The target was UPF0235 protein DRQ25_13985, a bacterial protein.

Target sequence, possibly a single domain: MRGENGILHLRIKVIPRAGITEVRGRMADNTVKIALNAPPSDGKANAELIKFLAGEFATRSSSVSILSGNSSRKKLIAIASYSKIPGWFREQVP

Starting nanobody, numbered sequentially along the chain: QVQLQESGGGLVQAGGSLRLSCAASGNISSIDIYGWYRQAPGKERELVASIFKNGKTAYADSVKGRFTISRDNAKNTVYLQMNSLKPEDTAVYYCAADRDRGSGGLLYGLLNPDYWGQGTQVTVSS

Structure prediction before any mutation:
Amino acid sequence: MRGENGILHLRIKVIPRAGITEVRGRMADNTVKIALNAPPSDGKANAELIKFLAGEFATRSSSVSILSGNSSRKKLIAIASYSKIPGWFREQVP
Amino acid sequence: QVQLQESGGGLVQAGGSLRLSCAASGNISSIDIYGWYRQAPGKERELVASIFKNGKTAYADSVKGRFTISRDNAKNTVYLQMNSLKPEDTAVYYCAADRDRGSGGLLYGLLNPDYWGQGTQVTVSS
Repeated sequence: MRGENGILHLRIKVIPRAGITEVRGRMADNTVKIALNAPPSDGKANAELIKFLAGEFATRSSSVSILSGNSSRKKLIAIASYSKIPGWFREQVP
Repeated sequence: QVQLQESGGGLVQAGGSLRLSCAASGNISSIDIYGWYRQAPGKERELVASIFKNGKTAYADSVKGRFTISRDNAKNTVYLQMNSLKPEDTAVYYCAADRDRGSGGLLYGLLNPDYWGQGTQVTVSS
């Protein structure tokens, strides 16, 4: 995918208080489960999520946005200016 | 079936503004996301703005702060307000829509959303 100037969207479900931050698979509706090594506090979990996604998509933290679900485990994410698409995301490409 | 009809394109000087409209008709209740793509000559089509059913919006970094996507549910119309236009914004702009199908084309930023408009030309002169 050529995404340097594009946008990707992602629906996720957060699992906080994990020992490691990692993708844990996906739900039937293609929501991606992501475990976060962070307390469930929205500020800390959200910061860990943004950091993780920025790394996975090789983009800046400022280019990762939580569009909805800031205080919810179910979140809608936008990722801009990405230069990498991780393998776990590619498994969902139609 | 959903139909998308764009309007509002044209020629404008750099620094100027245009507002594009996308009128949606047909079985639109199933639409989860609308987006504006653009394609400049010799370049790939790219998603520059999106708006979800819940009203949340996202923008490509190249247009953030200058472009605003919005919708009027009463008129079933999606808008793209383009301010501070630059020559590099010159492109055919396409309205697109995607149903709630998980990783559909618009959600992944791909070139195969469920529905496309016909495109409207925007030309920004220096």

All structures and binding outcomes described here came from computational prediction, not from measurement.

The first step, K56Q, replaced a CDR2 lysine that packed against target Leu67. The K56Q variant was predicted to keep its affinity, and the starting design was retained. Glutamine made the same contact, suggesting that it did not depend on lysine's charge.

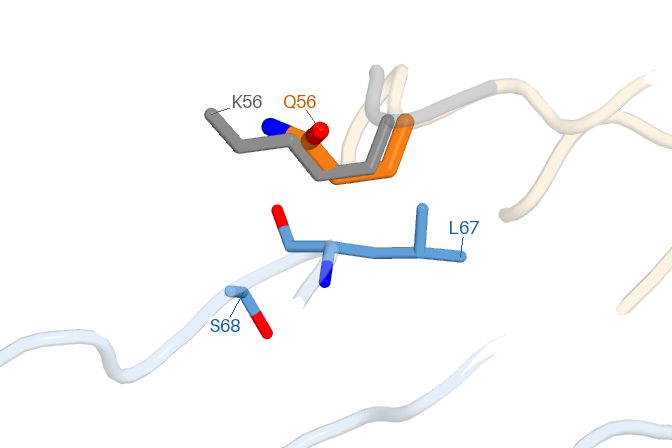
K56Q beside target Leu67 and Ser68, with the old side chain gray, the new one orange and target residues blue. Only one of the repeated predictions is pictured each time, with dashes for its possible hydrogen bonds; the description keeps to bonds found in a majority of the models.

The substitution S50H changed a CDR2 serine that was hydrogen-bonded to target His9. When this variant was assessed, its predicted binding was far weaker than that of the best design so far. No reliable complex emerged, possibly because an imidazole ring was too bulky for the space beside target His9.

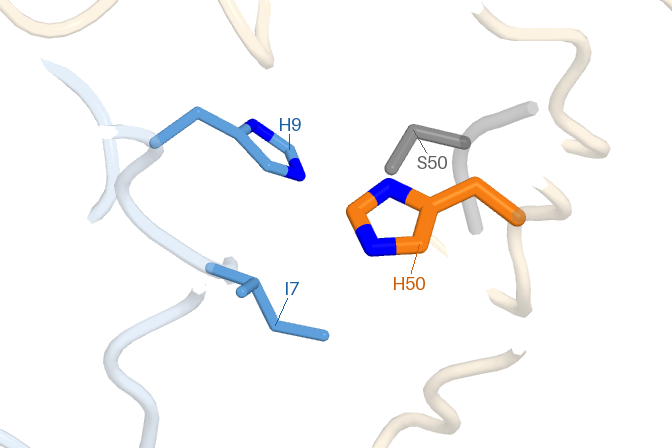
S50H with target Ile7 and His9.

In CDR3, L110Y replaced a leucine that rested against target Val93. The predicted result was an improvement, and L110Y was carried forward. The tyrosine packed against target Ile85, while binder Tyr108 lost its contact with target Val93. The larger aromatic side chain probably reached hydrophobic surface that leucine could not.

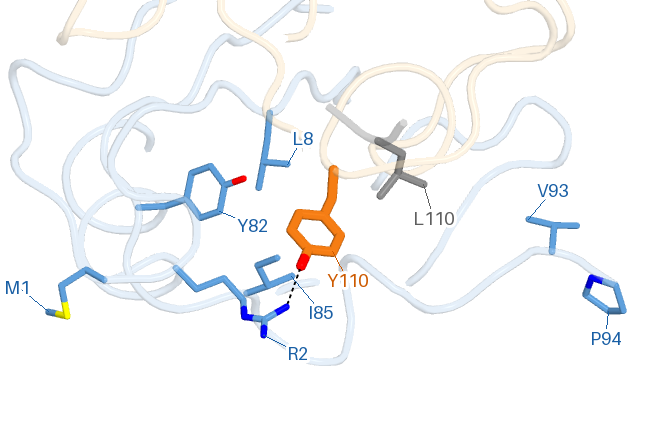
L110Y among target residues including Leu8, Tyr82, Ile85 and Val93.

D100E lengthened a CDR3 aspartate that had no persistent contact with the target. The variant lost affinity in the prediction. Glutamate also stayed clear of the target, but binder Leu106 and Leu107 gained backbone hydrogen bonds to target His9, and binder Leu47 lost one with target Ile7. These exchanges did not clearly explain the loss.

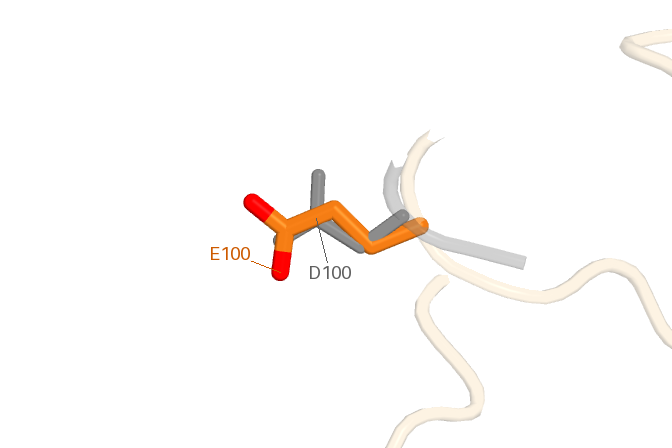
D100E, with no target residue close enough to be drawn.

G102D placed an acidic side chain at a CDR3 glycine that only grazed target Asp29. Modelled binding was much weaker than that of the best design so far, and the variant could not be placed reliably on the target. Repulsion between the two aspartates may have been responsible, or the loop may have needed glycine's flexibility.

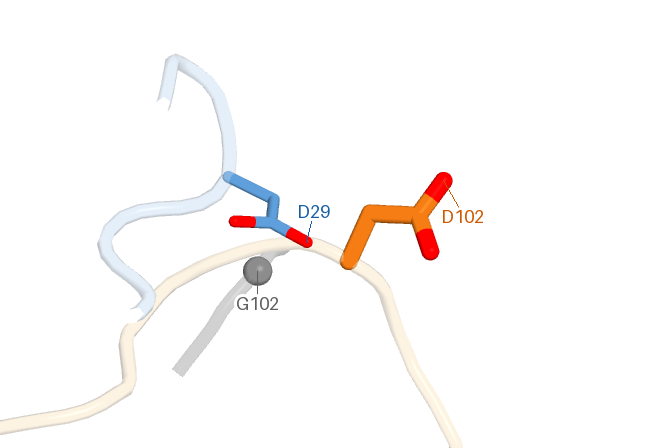
G102D near target Asp29.

S50G removed the serine side chain that hydrogen-bonded to and packed against target His9. The computed outcome was a large setback, with no dependable binding geometry. Since both enlarging and removing this side chain were unfavorable, the site appeared to need a small residue able to form the hydrogen bond.

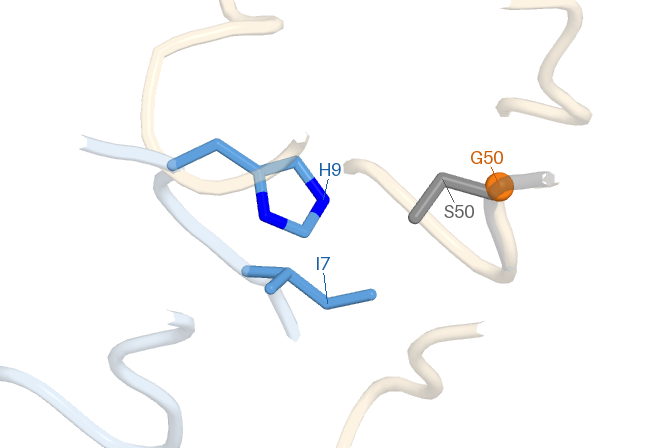
S50G, laid onto the earlier design's pose, with target Ile7 and His9.

The next step, K56P/T57R, altered two CDR2 residues, of which the lysine lay against target Leu67 and the threonine only brushed it. The variant was predicted to gain affinity, and both substitutions were kept. Pro56 packed on target Leu76, whereas Arg57 remained peripheral. In CDR3, Leu106 gained contact with target Leu10, Leu107 met target Val93, and Tyr108 formed a backbone hydrogen bond to target His9, although a few contacts elsewhere were lost. Proline may have stiffened CDR2 while offering a nonpolar surface, but neither substitution could be credited alone.

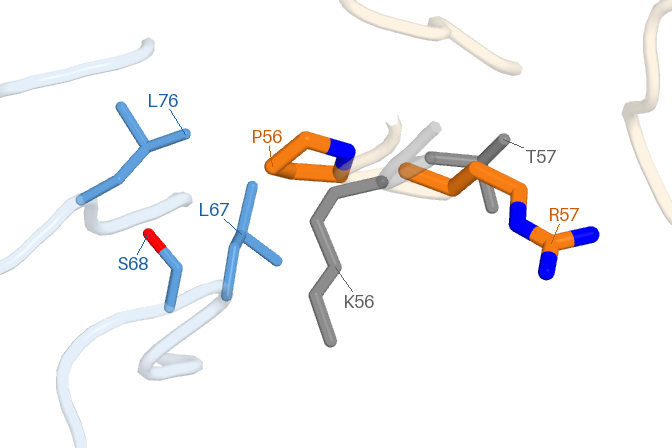
K56P/T57R with target Leu67, Ser68 and Leu76.

Y108F removed the hydroxyl from that CDR3 tyrosine, which both packed against target His9 and bonded to it through the backbone. Predicted binding was stronger than that of the best design so far, so Y108F was adopted. Phenylalanine preserved both interactions, while binder Leu107 left target Val93. The hydroxyl was apparently dispensable, though the contacts did not show why removing it helped.

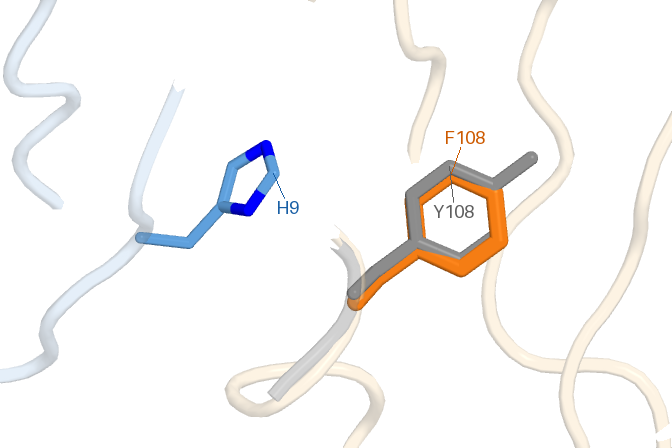
Y108F with target His9.

F52M exchanged a CDR2 ring, packed against target His9 and Leu76, for a flexible chain. The prediction was a substantial setback. Methionine retained only target Leu76, and binder Leu106 also lost target His9, although binder Ile33 gained it. A flat ring probably suited the histidine better.

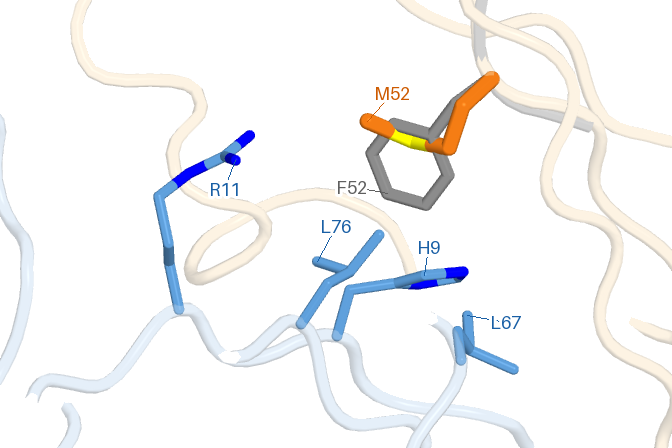
F52M with target His9, Arg11, Leu67 and Leu76.

R57T/Y110L restored two starting residues. Binder Arg57 had been at the fringe of target Leu67, while Tyr110 by then packed against target Leu8, Ile85, Phe89 and Val93. The variant was expected to lose affinity. Thr57 stayed marginal, and Leu110 left the hydrophobic cluster and merely skimmed target His9. This agreed with the earlier gain from L110Y alone, although a contribution from position 57 could not be excluded.

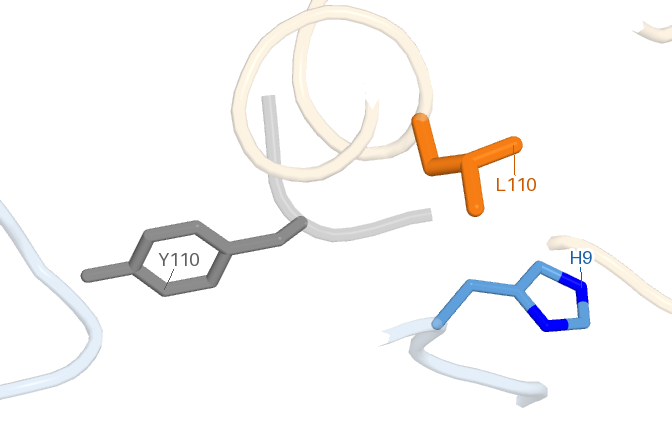
Y110L with target His9, the old binder laid onto the new pose.

Y59D/G109S changed a CDR2 tyrosine in slight contact with target Ile7 and Ala80, and a CDR3 glycine loosely adjoining target Ile7, Leu8 and Tyr82. Computed binding was weaker than that of the best design so far. Asp59 made little contact, while Ser109 packed on target Leu8 and His9 and hydrogen-bonded to the latter's backbone. Binder Leu106, however, traded target His9, Leu10 and Arg11 for Phe89. That displacement may have outweighed the new contacts, but the two substitutions could not be separated.

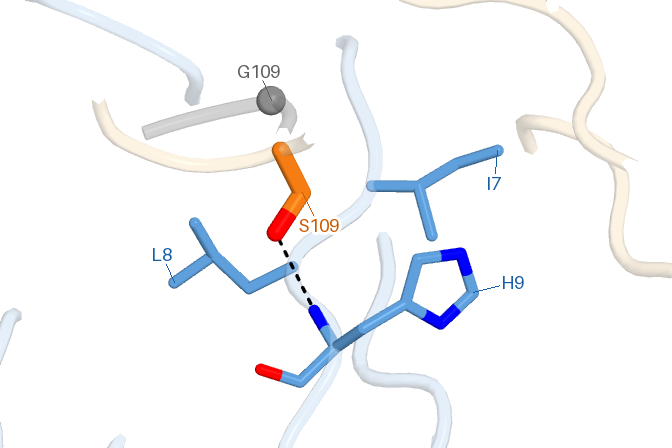
G109S with target Ile7, Leu8 and His9.

L106V shortened the CDR3 leucine lying along target His9, Leu10 and Arg11. The change was predicted to be neutral, and leucine was retained. Valine covered the same three residues, and binder Gly104 gained a backbone hydrogen bond to target Arg11. Either branched aliphatic side chain seemed sufficient here.

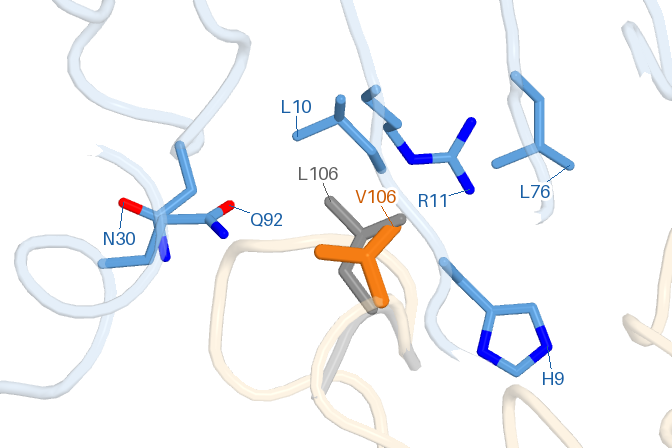
L106V with target residues including His9, Leu10 and Arg11.

Y59W enlarged the CDR2 tyrosine at the edge of target Ile7 and Ala80. The variant lost a great deal of predicted affinity and yielded no credible complex. The tyrosine's sparse contacts did not account for this, though the indole may have disturbed neighboring binder residues.

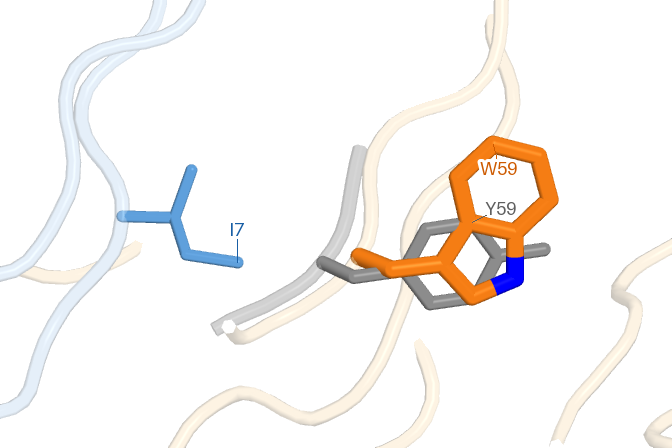
Y59W near target Ile7.

F108V removed the CDR3 ring from the residue that packed on and backbone-bonded to target His9. Binding was modelled as far weaker than that of the best design so far. The binder shifted, and Val108 met target Phe89 instead of His9. Binder Tyr110 lost target Phe89, and binder Leu106 lost target Arg11. The ring had probably helped to hold CDR3 in register.

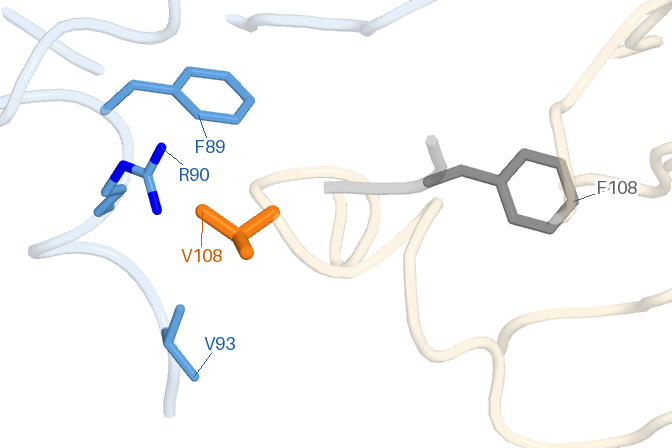
F108V with target Phe89, Arg90 and Val93, the old binder laid onto the new pose.

A58K introduced a long, charged side chain at a CDR2 alanine that sat against target Leu67. The predicted outcome was a major setback, and no trustworthy arrangement of the two proteins was found. This nonpolar site probably had little room for lysine and no partner for its charge.

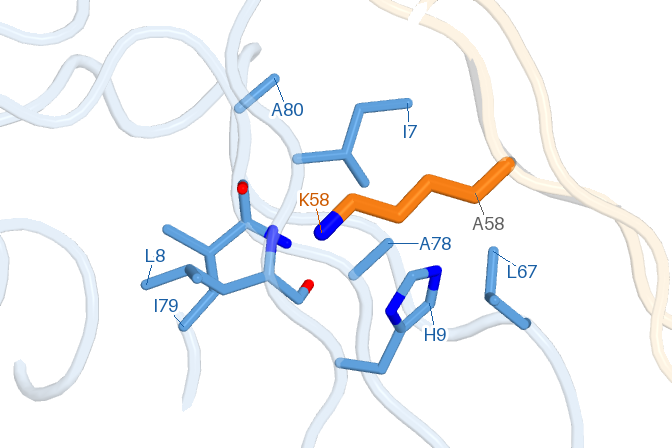
A58K, laid onto the earlier design's pose, with target residues including Ile7, His9, Leu67 and Ala78.

R57T/L107V changed the CDR2 arginine bordering target Leu67 and a CDR3 leucine that packed against target Gln92. The variant was computed to lose affinity. Thr57 again made scant contact, Val107 only approached target Pro94, and binder Leu106 and Phe108 both stopped packing on target His9. The shorter residue may have unsettled CDR3, but its effect was not separable from that of R57T.

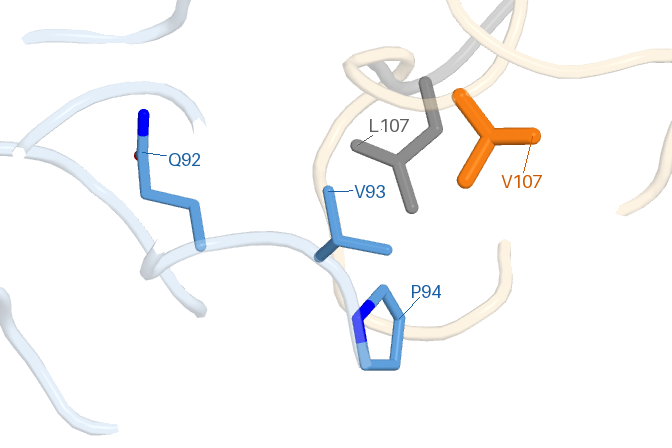
L107V with target Gln92, Val93 and Pro94.

F52Y added a hydroxyl to the CDR2 ring that contacted target His9 and Leu76. Predicted binding was far weaker than that of the best design so far. Tyrosine kept both contacts, but binder Leu106 lost target His9, as it had with F52M. The contacts hardly explained so large a loss, although a polar group may have been costly to accommodate here.

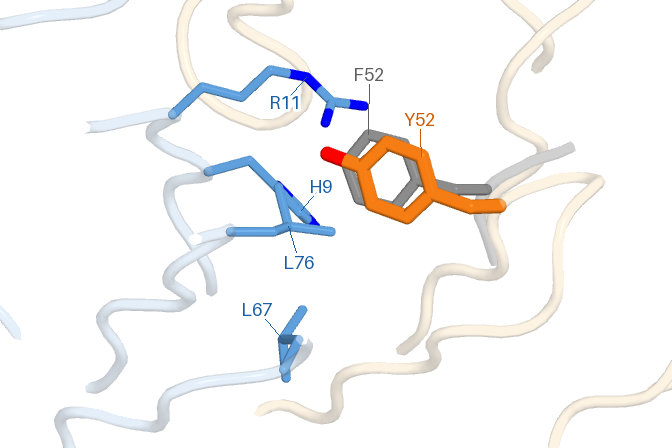
F52Y with target His9, Arg11, Leu67 and Leu76.

I33M/L107N replaced a CDR1 isoleucine on the margin of target His9 and the CDR3 leucine resting on target Gln92. The prediction was a setback. The binder moved, Met33 remained marginal, and Asn107 made only glancing contacts with target His9, Leu10 and Phe89. Binder Asp32 gained a salt bridge with target Arg11, but binder Leu106 lost target His9 and Leu10. Poorer CDR3 packing was a plausible cause, although neither substitution was tested alone.

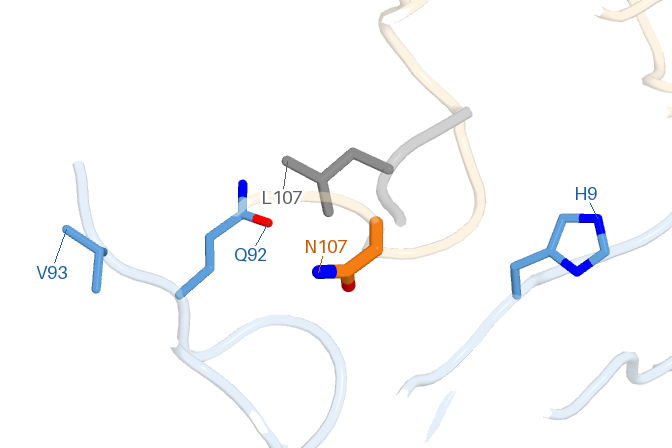
L107N with target His9, Gln92 and Val93.

Y59F/F108W altered the CDR2 tyrosine skirting target Ile7 and Ala80, and the CDR3 phenylalanine held against target His9. The variant was predicted to lose much of its affinity. Phe59 remained peripheral, and Trp108 still packed on target His9, with a hydrogen bond between their backbones. The salt bridge from binder Asp32 to target Arg11 appeared again, while binder Leu106 lost target His9 and Arg11. The indole may have crowded the loop, but Y59F could also have contributed.

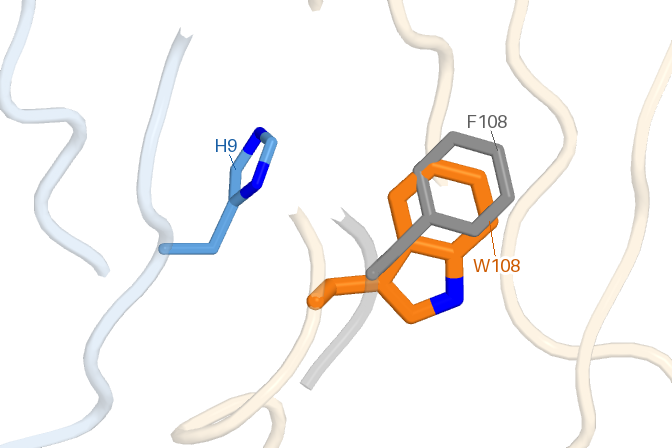
F108W with target His9.

The best design overall carried K56P/T57R/Y108F/L110Y. It was predicted to bind far more strongly than the starting nanobody, through a confidently modelled interface.

Final sequence: QVQLQESGGGLVQAGGSLRLSCAASGNISSIDIYGWYRQAPGKERELVASIFKNGPRAYADSVKGRFTISRDNAKNTVYLQMNSLKPEDTAVYYCAADRDRGSGGLLFGYLNPDYWGQGTQVTVSS

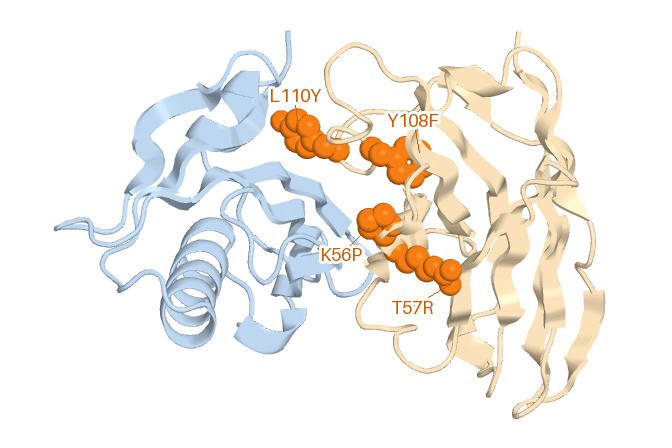
The whole final complex, with the target pale blue, the binder pale orange and side chains that differ from the start shown as orange spheres.

The predictions favored a binder that closely surrounded the target strand from Ile7 to Arg11, especially His9. On the binder, this meant a small hydrogen-bonding serine at 50, phenylalanines at 52 and 108, and leucine or valine at 106. A tyrosine at binder position 110 suited the target's hydrophobic cluster of Leu8, Ile85, Phe89 and Val93. Target Leu67 and Leu76 were met by the compact, nonpolar Ala58 and Pro56 of the binder, the proline having been favored together with Arg57. The framework added Leu47 and Ala60 against target Ile7, and Asp61 bonded to target Arg60, Ser63 and Ser81, although these binder positions were never varied.

The predictions disfavored enlarging or removing binder Ser50, replacing Phe52 with methionine or tyrosine, and reducing Phe108 to valine. They also argued against lysine at 58, tryptophan at 59, glutamate at 100 and aspartate at 102, even though the last three positions made little or no direct contact. New hydrogen bonds or salt bridges did not rescue variants in which CDR3 had lost packing along the target's His9 strand.